User: Which surface of the target does this minibinder cover? The target is a putative pterin-4-alpha-carbinolamine dehydratase from Actinomycetota.

Target sequence: MAVLSNDQVDAALPNLPGWERAAGALRRSVKFPTFLDGIDAVRRVAEFAEEKDHHPDIDIRWRTVTFALVTHAAGGITEKDVQMAEEINRILSD

Starting binder, 83 residues: MSESEEEEELEEARRRRRIRAIIDMLLELAEAFGISYRITLHMSSNYAKFEVYPKDSDEPELEATIRFSKKSNILSLTIRVRQ

Computed backbone of the complex, before any changes:
Amino acid sequence: MAVLSNDQVDAALPNLPGWERAAGALRRSVKFPTFLDGIDAVRRVAEFAEEKDHHPDIDIRWRTVTFALVTHAAGGITEKDVQMAEEINRILSD
Amino acid sequence: MSESEEEEELEEARRRRRIRAIIDMLLELAEAFGISYRITLHMSSNYAKFEVYPKDSDEPELEATIRFSKKSNILSLTIRVRQ
């Protein structure tokens, strides 16, 4: 899977509300109404990531969860990262 | 039920078992350390690694790794505490 240029990633961002390009990754932070709401979101994202064998890095600071996506084997952001970001948004809107 | 459907159900159950172990660990770590700590989770096909950071630190106070077998049984749980 080919690494996307910065211009290609930036062109995808309008379809990824809440996501930004930061430090070579796609990143989104979400503050949940409760800690357990955030953990449930992590569970649902992890279930999908396991199914697709493509996993975000996840940072949990009480009610604030940050997802970060990069394809380490490719050395950059790929279409897999964009697709996972789309699915995380779908999971979070449920 | 066909053999293909049985294999899909078995693989789904194995994934759920891994995810359950991971979520249980997150809950245990959050309970043990509280709201002023940050927990990172890194997952791969056969392991999950947790790092617990004090609020303004870039060094973890605790690292935990769960390694899973192909059947999603826990092969090992390794915990390292830094002081």

Advisor: It covers a helix and a neighboring strand. The binder's first helix lies along the target helix, from hydrophobic F35 and I39 to acidic E50 and E51. Its first strand pairs with the target strand, D57 to R61, and a binder loop meets target W62. All structures and binding effects here are computed, not measured.

User: Binder L27 packs against target I39, while binder S44 grazes target E50 and H55. Is the L27W, S44R variant predicted to be affinity-enhancing, affinity-reducing or neutral?

Advisor: Strongly affinity-reducing in the prediction, with no reliable binding pose. Both side chains grow considerably and may crowd the interface, but their effects cannot be separated. The starting design remains the baseline.

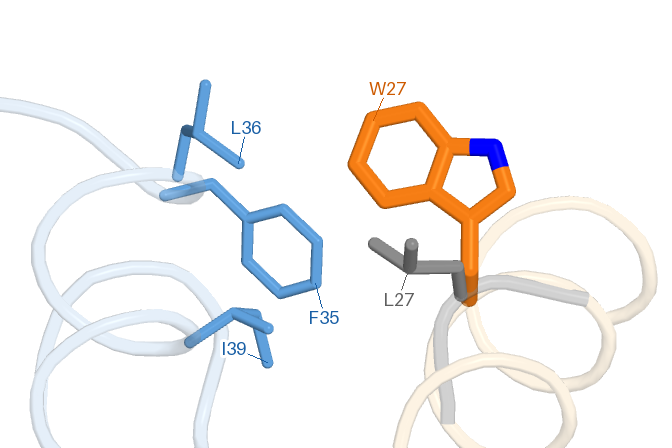
L27W beside target F35, L36 and I39, with the old side chain gray, the new one orange and target residues blue. Here and below, any dashes link polar atoms that lie close in one sampled model; a bond that most other predictions lack is treated as absent in the text.

User: On the binder strand, Y37 brushes target I60 and H42 hydrogen-bonds to target D57. With Y37W and H42V, would predicted binding get stronger?

Advisor: No, it would weaken sharply, and the model cannot place the binder with confidence. Valine's side chain cannot hydrogen-bond to aspartate, which is a plausible cost, though the larger tryptophan could also contribute.

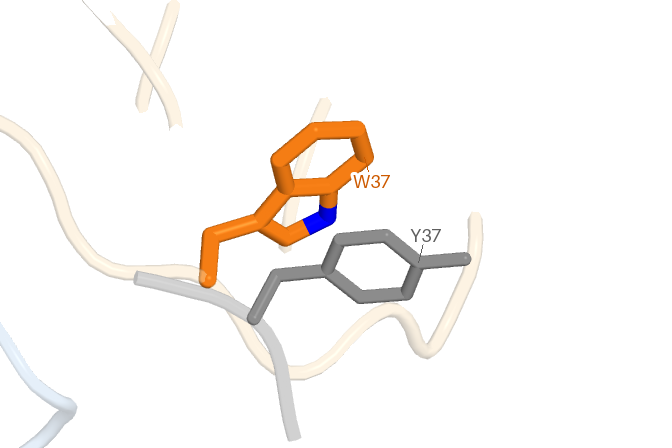
Y37W laid onto the baseline pose, with no target residue near enough to draw.

User: Binder I35 rests on target W62. Binder L41 packs on target I58 and shares a backbone hydrogen bond with it. Is the I35Q, L41N variant expected to bind worse?

Advisor: Yes, far worse, with no dependable pose. Two hydrophobic side chains become polar amides, which probably suit these nonpolar partners poorly. Either could be responsible.

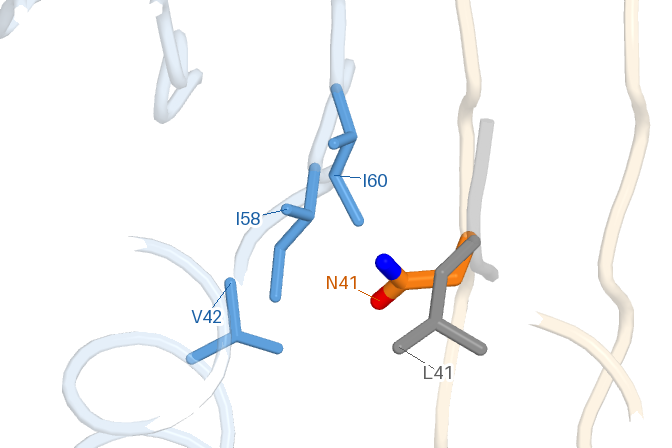
L41N laid onto the baseline pose, near target V42, I58 and I60.

User: L26, on the binder helix, contacts target I39 and I60. How would you classify L26K?

Advisor: As strongly affinity-reducing, according to the model, which finds no convincing complex. Leucine bridges the target's helix and strand here. Lysine would probably bury a charge between two isoleucines, giving up water without gaining an acidic partner.

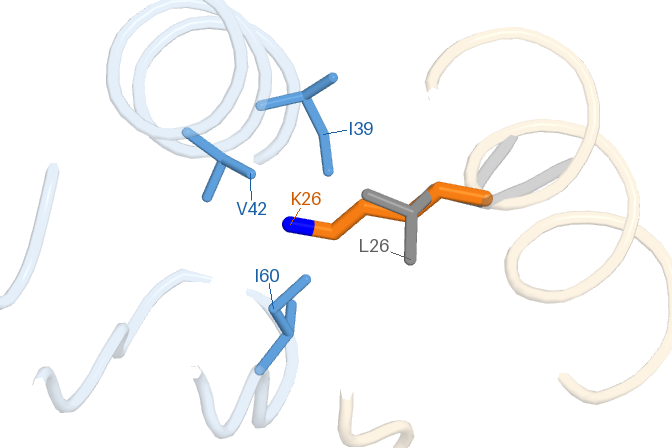
L26K laid onto the baseline pose, among target I39, V42 and I60.

User: Binder R15 lies against target E50 and E51. Would R15Y strengthen predicted binding?

Advisor: No, it would weaken it greatly, leaving the pose uncertain. Arginine is long, flexible and positive, a natural match for two glutamates. A stiff, neutral tyrosine likely loses that attraction.

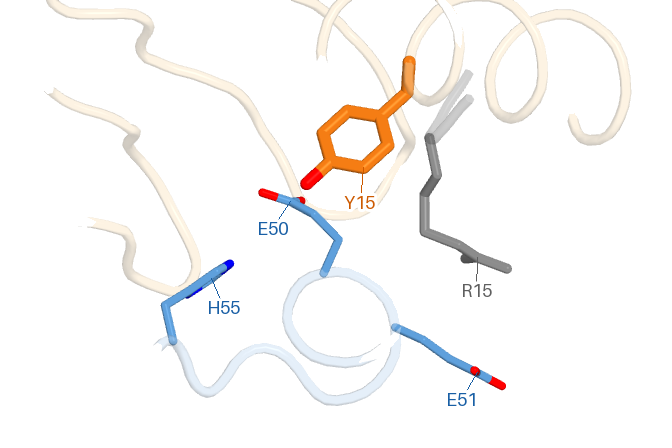
R15Y laid onto the baseline pose, near target E50, E51 and H55.

User: G34, in the binder loop, only skims target W62. Is G34Y going to bind worse?

Advisor: Yes, it is predicted to be worse. The tyrosine makes no lasting contact with the target, so the added ring appears to buy nothing. The loop may also rely on backbone angles that glycine adopts more easily.

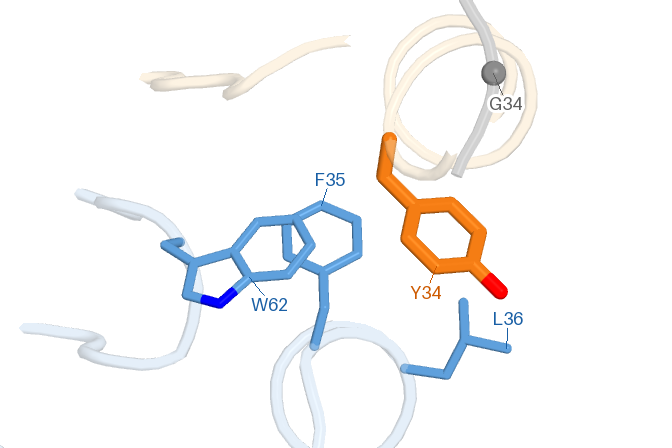
G34Y near target F35, L36 and W62, with the old binder laid onto the new pose.

User: Back to binder L41, which packs and pairs with target I58. Where does L41F alone fall: enhancing, reducing or neutral?

Advisor: Predicted affinity falls steeply, and no trustworthy pose emerges. Phenylalanine is still hydrophobic, so shape seems to matter too. Its broad ring may not fit where leucine does while the two backbones stay paired.

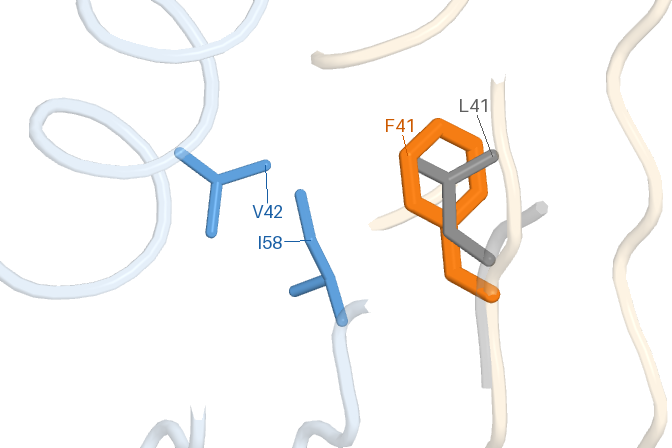
L41F laid onto the baseline pose, beside target V42 and I58.

User: Binder S44 has only marginal contact with target E50 and H55. If the binder carried S44A, would it bind more strongly?

Advisor: No, predicted binding would stay about the same. Alanine grazes the same two residues, suggesting that the serine hydroxyl contributes little. The substitution is not kept.

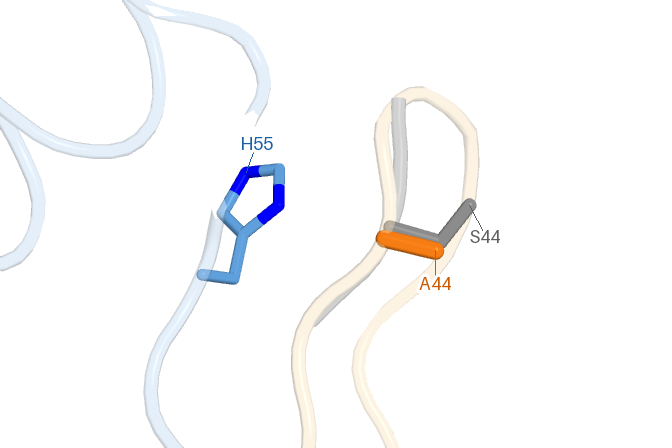
S44A beside target H55.

User: Binder I23 packs against target R43, and binder S45 lightly touches target D53 and H55. Does the I23L, S45G variant bind worse?

Advisor: Yes, the prediction is worse, and the placement is unreliable. Leucine branches farther from the backbone than isoleucine and may fit less well, while glycine could loosen the loop. Neither effect is isolated.

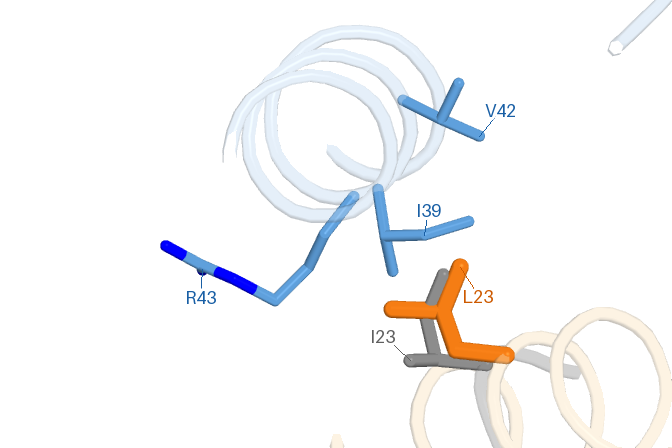
I23L near target I39, V42 and R43.

User: A30, on the binder helix, packs against target F35. How does A30G classify?

Advisor: Strongly affinity-enhancing in the prediction, so it becomes the baseline. Glycine only brushes target F35 and W62, and those contacts do not explain the gain. Glycine usually destabilizes helices, but removing the methyl group might let the binder settle more comfortably beside these aromatic rings.

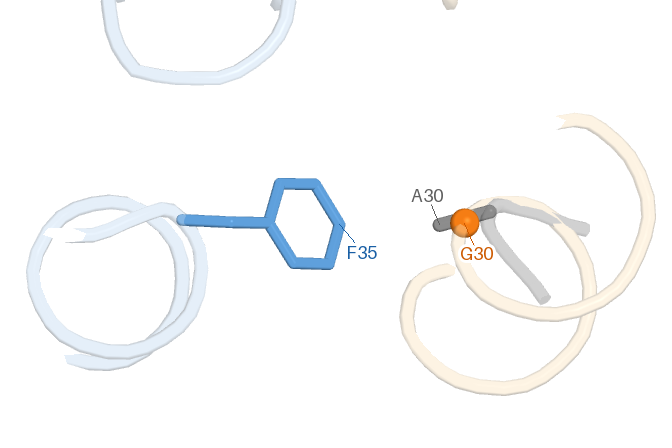
A30G beside target F35.

User: Binder I19 contacts target A46, E47 and E50, and binder M43 contacts target A46, E50 and H55. Would adding I19W and M43Q tighten binding?

Advisor: No, it is expected to weaken drastically, with no well-defined complex. Both positions face the same small alanine. Tryptophan may be too bulky there, or glutamine too polar to replace methionine.

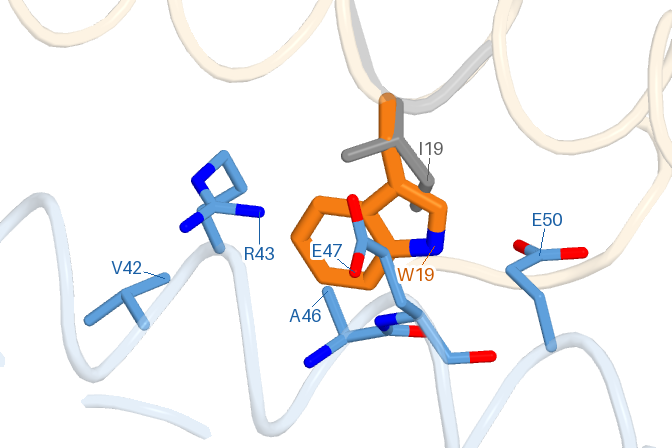
I19W laid onto the baseline pose, near target V42, R43, A46, E47 and E50.

User: Binder I39 makes a backbone hydrogen bond with target I60. Combining I39T with M43L, at that methionine against target A46, E50 and H55, does the variant bind worse?

Advisor: Yes, much worse by prediction, and the pose is in doubt. Threonine retains the backbone groups, so the hydrogen bond alone offers no explanation. Its polarity might disturb local packing, or branched leucine might lack methionine's reach and flexibility.

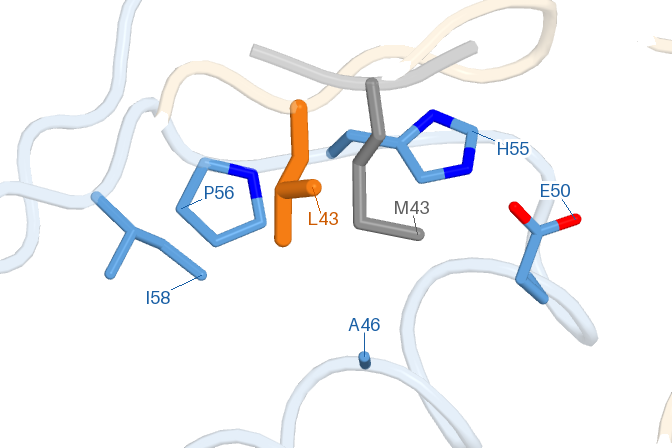
M43L laid onto the baseline pose, near target A46, E50, H55, P56 and I58.

User: Binder R38 forms a salt bridge with target D59 and lies against target R61, while binder L41 pairs with target I58. How do R38Q and L41P together affect affinity?

Advisor: They are predicted to reduce it severely, and no credible pose remains. Proline lacks the amide hydrogen used in strand pairing, and glutamine cannot form a salt bridge. Either loss could matter.

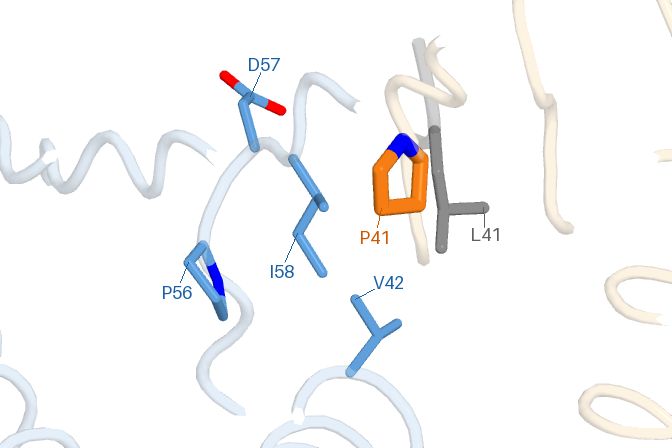
L41P laid onto the baseline pose, near target V42, P56, D57 and I58.

User: Binder G30 sits lightly by target F35 and W62, and binder R38 engages target D59 and R61. Would G30N with R38N bind more strongly?

Advisor: No, far more weakly in the model. Binder N30 packs on target F35, binder N38 still meets target R61, and binder T40 gains contact with target D59, but the salt bridge is gone. That loss may be the cause, as may renewed bulk at position 30, which would fit glycine's advantage over alanine.

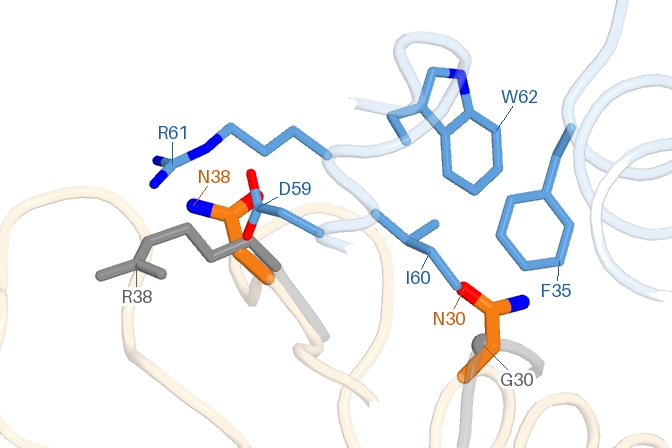
R38N and G30N with target F35, D59, I60, R61 and W62.

User: In this baseline, binder I23 contacts target I39 and R43, and binder I35 rests on target W62. Is the I23V, I35P variant going to bind worse?

Advisor: No, it is predicted to bind better, and both substitutions join the baseline. Binder V23 keeps the contact with target R43, binder P35 packs on target W62, and binder R38 adds packing against target D59. Valine preserves isoleucine's branching near the backbone with less bulk, while proline may stiffen the loop and offer a nonpolar ring to the tryptophan. The gain belongs to the pair.

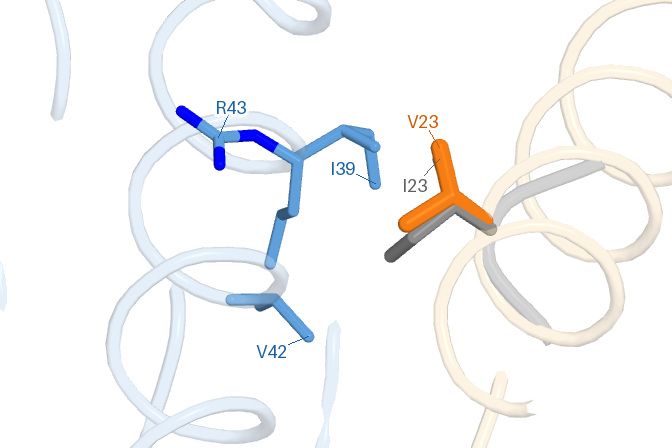
I23V near target I39, V42 and R43.

User: Binder I19 packs on target A46, E47 and E50, whereas Y47, on the binder's second strand, has no persistent target contact. How would you classify I19V with Y47G?

Advisor: Affinity-enhancing in the prediction, and both are kept. Binder V19 now contacts target R43, A46 and E47, while binder G47 still makes no steady contact. The smaller valine may sit more neatly against the target helix, but an indirect effect of removing the tyrosine cannot be excluded.

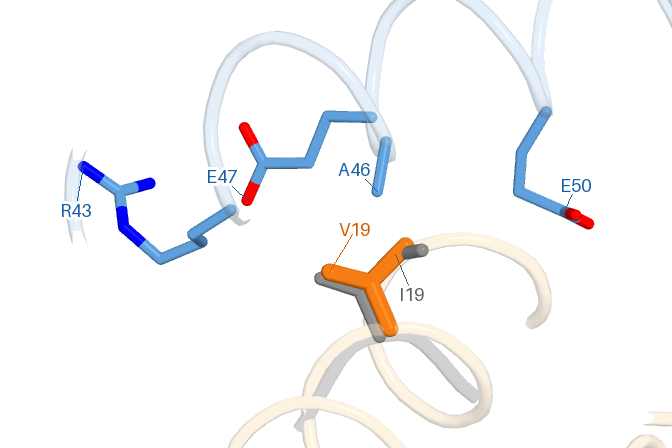
I19V near target R43, A46, E47 and E50.

User: Which design is best overall?

Advisor: The one carrying I19V, I23V, A30G, I35P and Y47G. It is predicted to bind far better than the starting design, with a confidently modelled interface.

Final sequence: MSESEEEEELEEARRRRRVRAIVDMLLELGEAFGPSYRITLHMSSNGAKFEVYPKDSDEPELEATIRFSKKSNILSLTIRVRQ

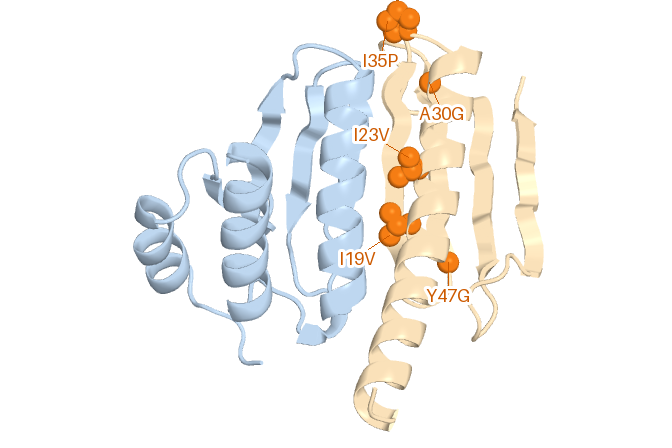
The final complex, with the target pale blue, the binder pale orange and side chains that differ from the start as orange spheres.

User: So what does this target want from a binder?

Advisor: The predictions favor a compact, mostly nonpolar helix face alongside a paired strand. On the binder helix, that means leucines at 26 and 27 over target I39, with L26 also reaching target I60, and glycine at 30 near target F35. The best design has valines at binder 19 and 23 and a loop proline at 35 against target W62, though each arrives with another substitution. At the acidic end, binder R15 meets target E50 and E51, and binder R18 forms a salt bridge with E50.

On the strand, binder I39 and L41 hydrogen-bond through their backbones to target I60 and I58, with leucine the preferred side chain at 41. The best design also retains binder R38 for target D59, histidine at binder 42 for target D57, and methionine at binder 43 over target A46 and H55. Binder position 44 accepts serine or alanine.

The predictions argue against lysine at binder 26 and aromatic rings at 15, 34 or 41. Less certainly, because the evidence comes from paired substitutions, they disfavor tryptophan at 19 or 27, polar replacements for hydrophobic contacts, proline within the paired strand and loss of the salt bridge to target D59.